# Tuning a nanobody against a DUF2487 family protein

The starting design is a 114-residue nanobody that brings all three CDR loops onto a DUF2487 family protein from Shimazuella. Every structure and binding effect described here is computed, and none has been measured.

Target sequence, possibly one domain of the protein: MRLLEKKETNWSTIAPYLDTLLLPVYHYQMVQKELYLEEASLIEYITEELEKRLIGRMLLLPAYSMIGNDYKLLQCMVDNAKKELVHSGFHYTFLVILEGNWEENSLNTPFHLLTVKKEAEKEMELERLYEEVLQIWQSA

Starting nanobody: QVQLVESGGGLVQVGGSLRLSCVVSGSVFHINSIGWYRQAPGKRREMVADIFPGDRIKYAGSVKGRFTISRDNAKKTSYLQMNNVKPEDTGVYYCRLIYGEEYWGQGTQVTVSS

Structure prediction before any mutation:
Amino acid sequence: MRLLEKKETNWSTIAPYLDTLLLPVYHYQMVQKELYLEEASLIEYITEELEKRLIGRMLLLPAYSMIGNDYKLLQCMVDNAKKELVHSGFHYTFLVILEGNWEENSLNTPFHLLTVKKEAEKEMELERLYEEVLQIWQSA
Amino acid sequence: QVQLVESGGGLVQVGGSLRLSCVVSGSVFHINSIGWYRQAPGKRREMVADIFPGDRIKYAGSVKGRFTISRDNAKKTSYLQMNNVKPEDTGVYYCRLIYGEEYWGQGTQVTVSS
Repeated sequence: MRLLEKKETNWSTIAPYLDTLLLPVYHYQMVQKELYLEEASLIEYITEELEKRLIGRMLLLPAYSMIGNDYKLLQCMVDNAKKELVHSGFHYTFLVILEGNWEENSLNTPFHLLTVKKEAEKEMELERLYEEVLQIWQSA
Repeated sequence: QVQLVESGGGLVQVGGSLRLSCVVSGSVFHINSIGWYRQAPGKRREMVADIFPGDRIKYAGSVKGRFTISRDNAKKTSYLQMNNVKPEDTGVYYCRLIYGEEYWGQGTQVTVSS
């Protein structure tokens, strides 16, 4: 389910079957009215397809979409999300980020990182990330 | 379009067994959150068996130990094994899928005779 597409009349029926949040993270740039959207497009594709394959257990959140890629800003946003989500009743939160763009090895977070490899073929990458989610769900 | 079709209903003697099936078709990758509900004449539809995240199964108290829910994601099929049936188990049995939305089958009649 996508958070901003939920219908109020059926939320109480659906909510008991959702235990996982999916949070896309990307930046985009505009230079002289040229748009640089490659990261954003890839992350949106991956998260939408993951939600489709894992529908019924996962709530897809609106992305942490940024103008610019300052990783210190990402750290602050993740810290704030942690404070809010500890009371949410969701057991899993996956951050979906592009490998190498966010200094993700330095990111201090309790969330699971799903790192997307830019060089990989999209369908193979999607299958790999799908299996990673299944493994995390099984190991808890 | 997602469709659910129940089968396997019919007449069964008290203490007997019956196996219901629910086949899910359409654009569905899995049936992880599938369940069974029933409705007796003049009563509200009630949960019989349901599957929650982490494969946690919940049964209605009245069927616990007698009924078993299972699913086969490869065949997109759920089964309800009904053992040691009682007259109170008479009703229309519906499968329900939570897959972004709530989906229901048309139901299959189960009649327990003495």

Residues are numbered sequentially along each chain, without an antibody numbering scheme. The nanobody's Ser33, Asp50, Phe52, Pro53, Arg96 and Ile98 gather around Tyr17, on a target helix, with Asp50 and Arg96 hydrogen-bonding to it. Nearby, Phe29 rests on target Lys52 and Arg53, His30 hydrogen-bonds to the backbone of target Ile55, and Tyr99 leans on that same isoleucine.

Each mutant is built on and compared with the reference, the best design so far. Substitutions always refer to the nanobody.

## S33F

Q: Compared with the reference, does S33F improve predicted binding?

A: No, it declines sharply. Ser33, in CDR1, sits against target Tyr17, and with phenylalanine there the nanobody has no reliable pose. A large ring probably cannot fit into a space already shared by the tyrosine and its other partners.

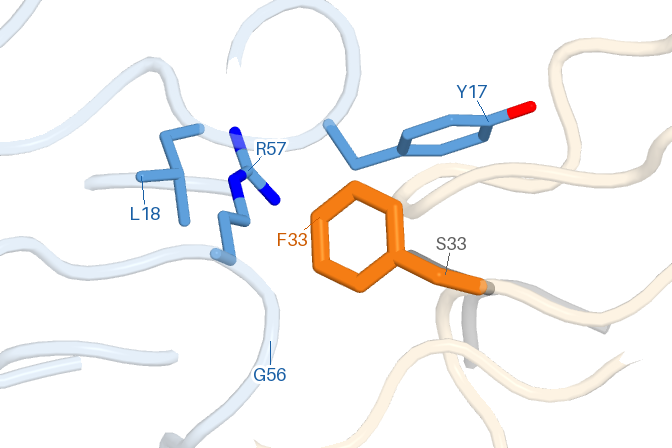
S33F laid onto the reference pose near target Tyr17, Leu18, Gly56 and Arg57, with the old side chain gray, the new one orange and target residues blue. Dashes in these pictures mark polar contacts in a single prediction; the discussion ignores those that don't recur across predictions.

## R96M

Q: Suppose R96M is introduced. Is binding predicted to drop?

A: Yes, steeply. Arg96, in CDR3, both lies against target Tyr17 and hydrogen-bonds to it, while the mutant cannot be placed with confidence. Methionine keeps a long, flexible chain but lacks the guanidinium group, which suggests that the polar tip matters.

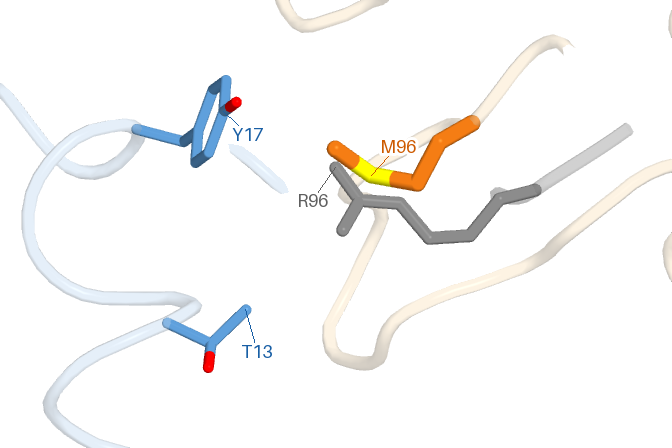
R96M with target Thr13 and Tyr17.

## Y99M

Q: Is Y99M predicted to outperform the reference?

A: Yes, it is. Methionine at this CDR3 position rests on target Ile55, as tyrosine does, and the visible changes are in CDR1. His30 gives up its hydrogen bond to the Ile55 backbone, while Asn32 now bonds to the backbone of target Leu54 and Ile55 and lies against Arg57. The slimmer side chain may let CDR1 settle more closely on this stretch. Y99M joins the reference.

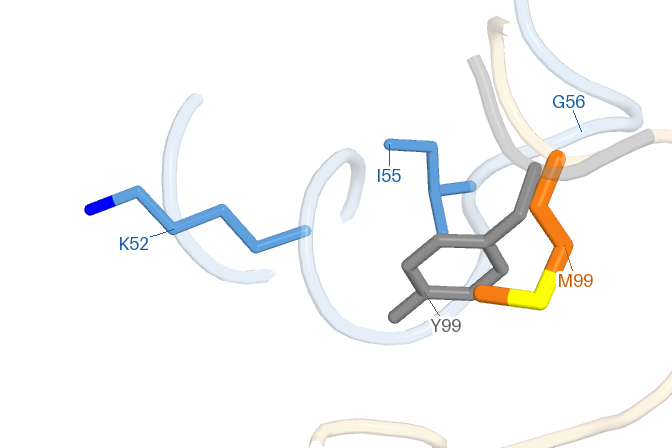
Y99M with target Lys52, Ile55 and Gly56.

## F52W

Q: True or false: F52W and the reference have about equal predicted binding?

A: False; the mutant is far worse. Phe52, in CDR2, covers target Pro16 and Tyr17, but tryptophan leaves the pose uncertain. Both are aromatic, so the extra bulk is the likely problem.

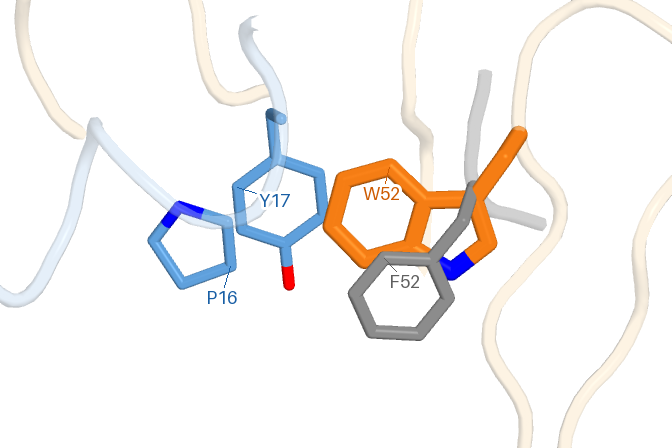
F52W laid onto the reference pose, with target Pro16 and Tyr17.

## G54D+E101Y

Q: Does G54D+E101Y improve on the reference's predicted binding?

A: No, it falls a long way behind. Gly54 in CDR2 only grazes target Arg57, and Glu101 in CDR3 only grazes Ile14, yet the mutant has no dependable pose. Such light contacts do not explain the loss, and either substitution could be responsible.

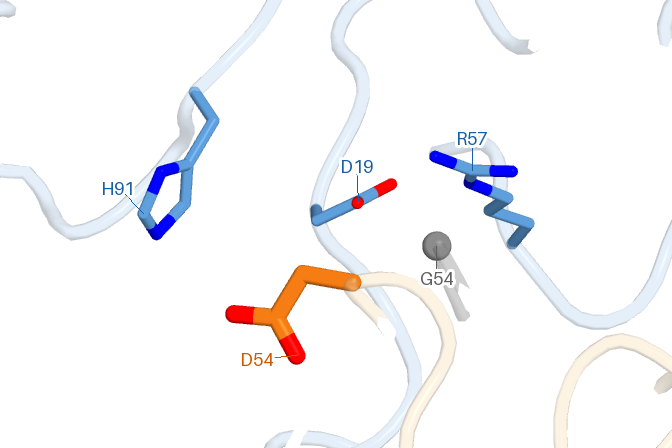
G54D with target Asp19, Arg57 and His91.

## G54E

Q: With G54E in place, is binding predicted to drop?

A: Yes, heavily, and no trustworthy pose emerges. An acid might seem a natural partner for target Arg57, which Gly54 brushes, but target Asp19 is also close and could repel it. Alternatively, the CDR2 turn may need glycine's backbone freedom. Either idea would fit the aspartate mutant too.

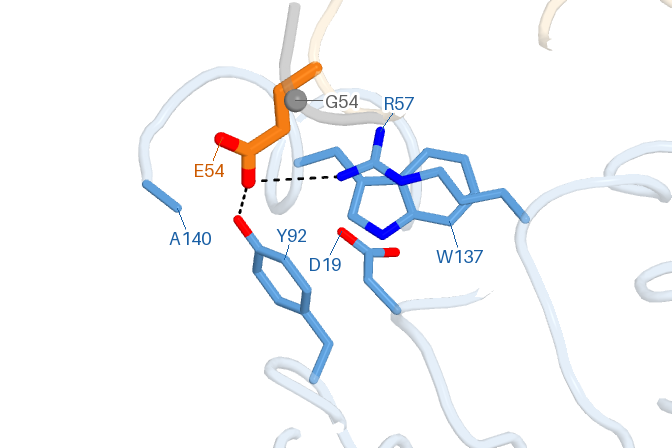
G54E with target Asp19, Arg57, Tyr92, Trp137 and Ala140.

## S33A+R56L

Q: Is S33A+R56L expected to outperform the reference?

A: No, it underperforms badly, with no convincing pose. Ser33 loses its hydroxyl beside target Tyr17, and CDR2's Arg56, which just reaches target Pro16, loses its charge. Crowding cannot explain a problem with alanine, so position 33 may need serine's polarity as well as its small size. R56L could equally be the cause.

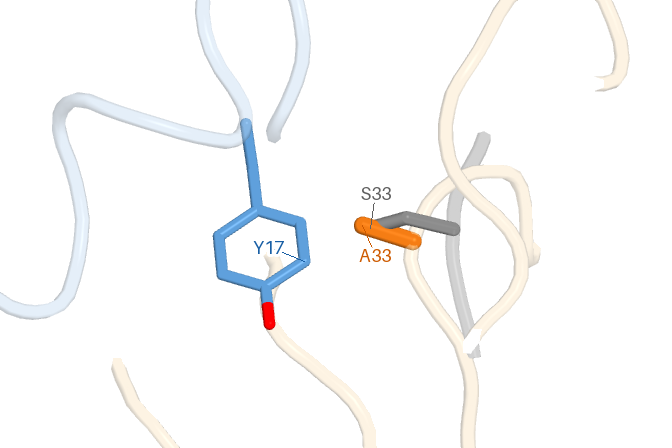
S33A laid onto the reference pose, with target Tyr17.

## D50G+R96W

Q: True or false: D50G+R96W is predicted to bind about as well as the reference?

A: False; it is much worse. Asp50 in CDR2 and Arg96 in CDR3 each hydrogen-bond to target Tyr17, and without them the pose is unresolved. Glycine has no side chain to offer, and tryptophan is broad and rigid, so the polar setting around the tyrosine is probably lost.

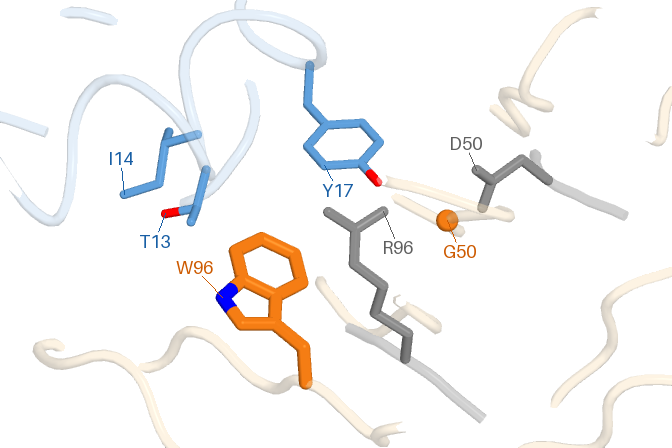
D50G+R96W with target Thr13, Ile14 and Tyr17.

## F52R

Q: Compared with the reference, does F52R improve predicted binding?

A: No, it declines. Where phenylalanine sits firmly on target Pro16 and Tyr17, arginine only skims them. Arg96 gains packing against Tyr17, but His30 leaves target Leu54, and Asn32 loses its backbone hydrogen bonds to Leu54 and Ile55. A charged group seems a poor cover for this largely nonpolar patch.

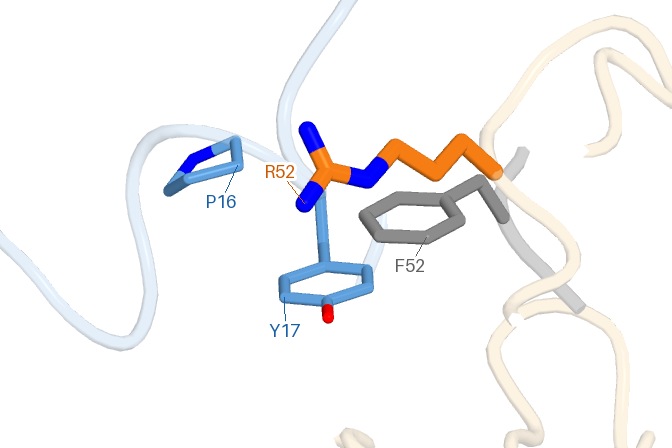
F52R with target Pro16 and Tyr17.

## I98L

Q: Suppose I98L is introduced. Is binding predicted to drop?

A: Yes, it is. Ile98, in CDR3, nestles against target Ile14 and Tyr17. Leucine keeps those contacts and adds Thr13, so the contacts alone do not explain the decline. Isoleucine's branch next to the backbone may fit the helix better or steady the loop.

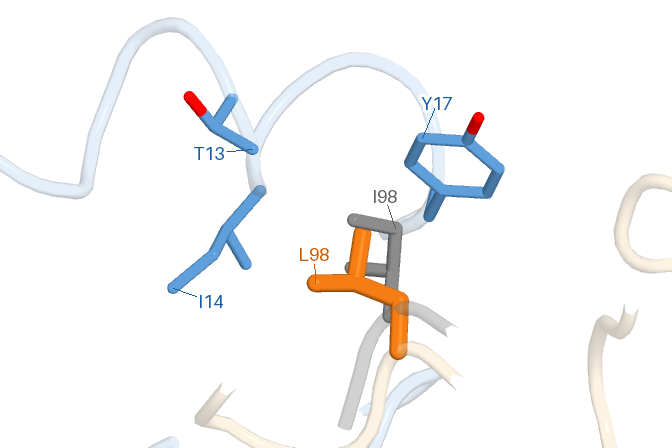
I98L with target Thr13, Ile14 and Tyr17.

## D50S+R96E

Q: Is D50S+R96E predicted to outperform the reference?

A: No, it underperforms by a wide margin and cannot be positioned reliably. Again the residues that hydrogen-bond to target Tyr17 change together. Serine is shorter than aspartate and glutamate reverses arginine's charge, so polarity alone appears insufficient without suitable reach and charge.

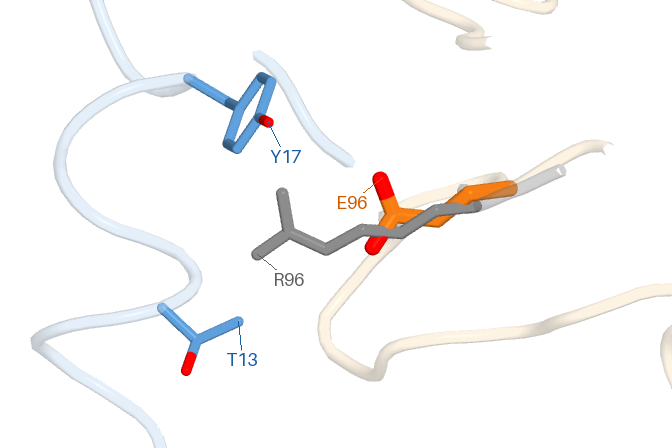
R96E with target Thr13 and Tyr17.

## D50Q

Q: True or false: D50Q and the reference have about equal predicted binding?

A: False; the mutant is worse. Asp50 hydrogen-bonds to target Tyr17, whereas the glutamine version has no well-defined pose. Glutamine can form hydrogen bonds, but it is longer and neutral. With Arg96 untouched here, the result suggests that the short carboxylate matters in its own right.

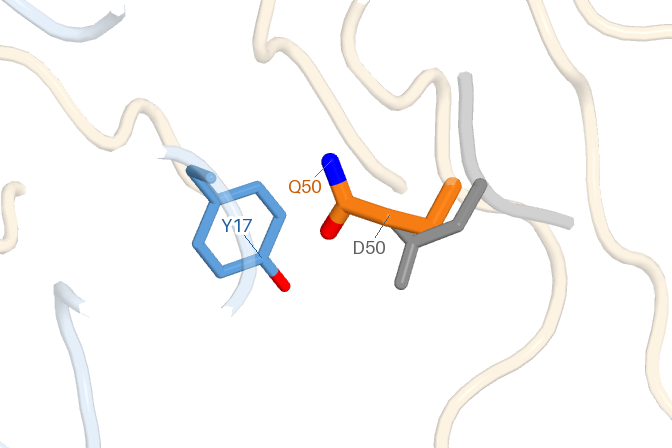
D50Q with target Tyr17.

## F52M+G100D

Q: Does F52M+G100D improve on the reference's predicted binding?

A: Yes, greatly. Met52 covers target Pro16 and Tyr17 as phenylalanine does, with a more pliable nonpolar chain. In CDR3, Gly100 makes only glancing contact with target Met1, Ile14, Ile55 and Gly56, whereas Asp100 rests on Ile55 and makes a backbone hydrogen bond with Asn10.

The new contacts may anchor CDR3, but neither substitution is tested alone, so the credit stays with the pair. Both join Y99M in the reference.

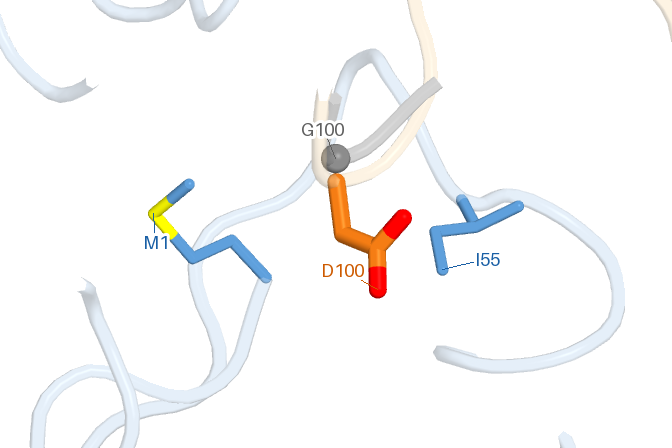
G100D with target Met1 and Ile55.

## I98W

Q: With I98W in place, is binding predicted to drop?

A: Yes. Like leucine, tryptophan adds target Thr13 to isoleucine's contacts with Ile14 and Tyr17. This time Asp50 also loses its hydrogen bond and packing with Tyr17, and Pro53 lifts off target Asp19. The large ring may push CDR2 away. Both replacements point to a position that is particular about shape.

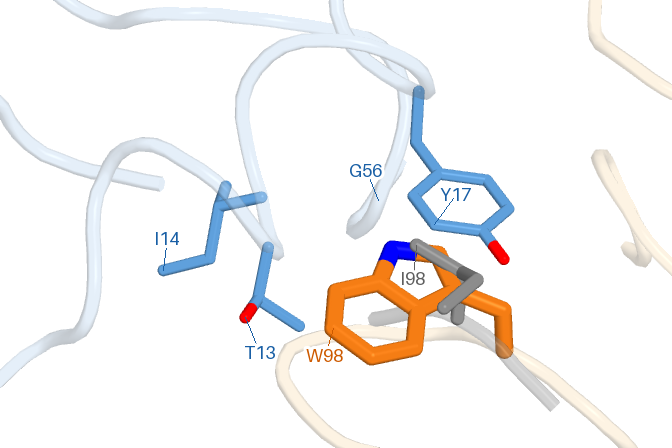
I98W with target Thr13, Ile14, Tyr17 and Gly56.

## H30N+M99Y

Q: Is H30N+M99Y expected to outperform the reference?

A: No, it underperforms severely. In the reference, His30 lies on target Leu54 and hydrogen-bonds to Tyr130, while asparagine merely brushes Arg53 and Ile55. Tyr99 still rests on Ile55, but Phe29 trades target Tyr130 for Lys52, and Asn32 loses its backbone hydrogen bonds.

Those Asn32 bonds first appear with Y99M, so their loss fits a role for Met99 in letting CDR1 settle. H30N may contribute as well.

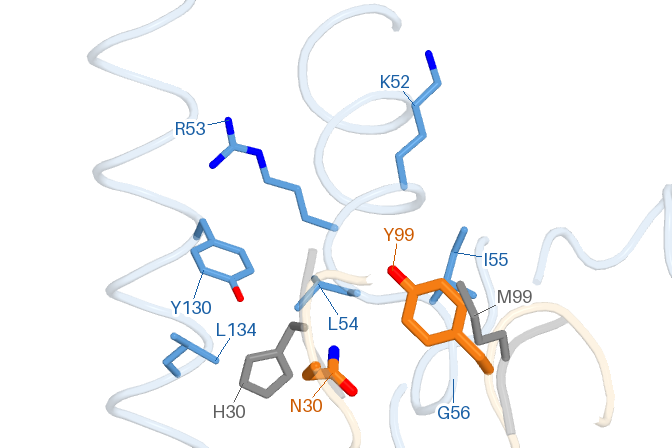
H30N+M99Y with target Lys52, Arg53, Leu54, Ile55, Gly56, Tyr130 and Leu134.

## N32E

Q: True or false: N32E is predicted to bind about as well as the reference?

A: False; it is worse. Glutamate at this CDR1 position stays against target Arg57 and forms a salt bridge with it, but gives up asparagine's hydrogen bonds to the backbone of Leu54 and Ile55. An amide can donate hydrogen bonds and a carboxylate cannot. The new charge pair apparently does not make up the difference.

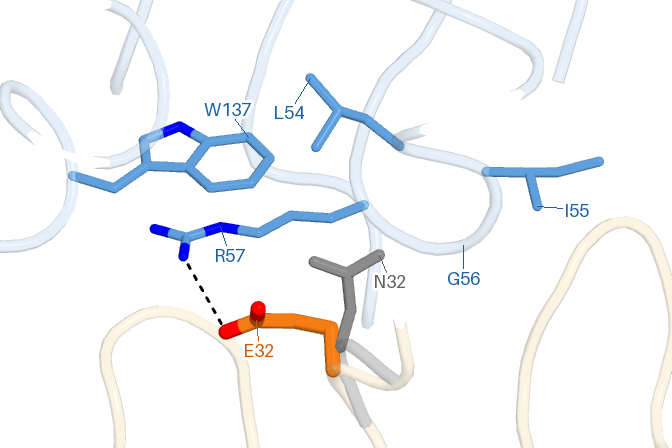
N32E with target Leu54, Ile55, Gly56, Arg57 and Trp137.

## F29L

Q: Compared with the reference, does F29L improve predicted binding?

A: No, it declines. Phe29, in CDR1, lies against target Arg53 and Tyr130, and leucine reaches the same residues. The partners give no explanation, though a flat aromatic face may suit arginine and tyrosine better than a branched aliphatic chain does.

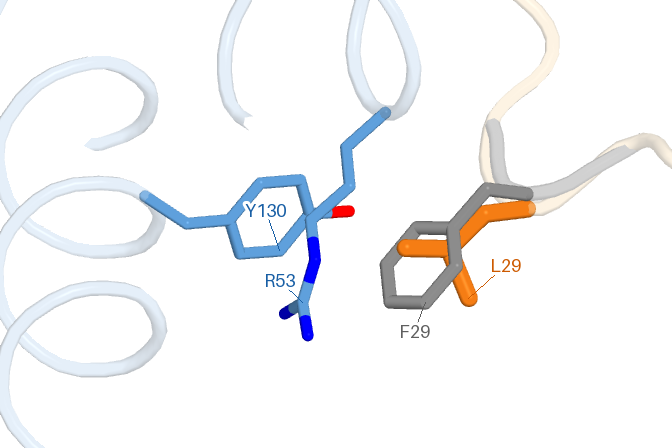
F29L with target Arg53 and Tyr130.

## The resulting design

The best design carries F52M+Y99M+G100D. It is predicted to bind far better than the starting nanobody, and its interface is modelled with confidence.

Final nanobody: QVQLVESGGGLVQVGGSLRLSCVVSGSVFHINSIGWYRQAPGKRREMVADIMPGDRIKYAGSVKGRFTISRDNAKKTSYLQMNNVKPEDTGVYYCRLIMDEEYWGQGTQVTVSS

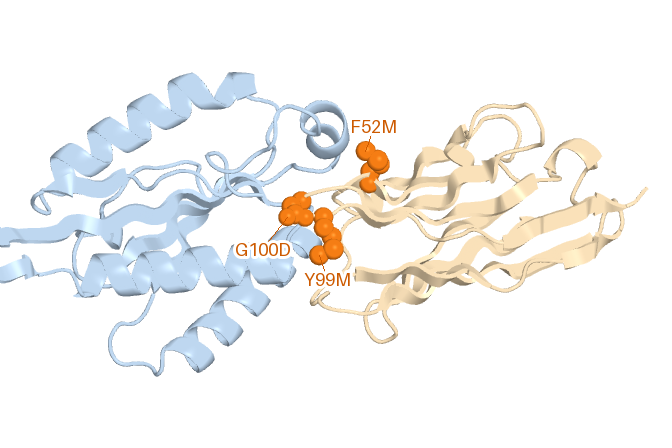
The whole final complex, with the target pale blue, the nanobody pale orange and the side chains at F52M, Y99M and G100D as orange spheres.

## What this target wants from a binder

The predictions favor a close-fitting pocket around target Tyr17. Nanobody Asp50 and Arg96 supply the hydrogen bonds, with a small serine at 33, proline at 53 and isoleucine at 98 around them. Position 52 suits a moderately sized nonpolar side chain, methionine or phenylalanine, over target Pro16 and Tyr17.

They also favor a firm hold on the target's Arg53 to Arg57 stretch and nearby Tyr130. That means an aromatic ring at 29, histidine at 30, an asparagine at 32 that reaches the target backbone, and methionine rather than tyrosine at 99. Asp100, favored in combination with Met52, extends the interface to target Asn10.

The predictions argue against added bulk at 33, 52 or 98, arginine at 52, acids at 32 or 54, and replacing Asp50 or Arg96. On this surface, an extra contact or salt bridge is not expected to help if it costs the fit around Tyr17 or the hydrogen bonds to the target backbone.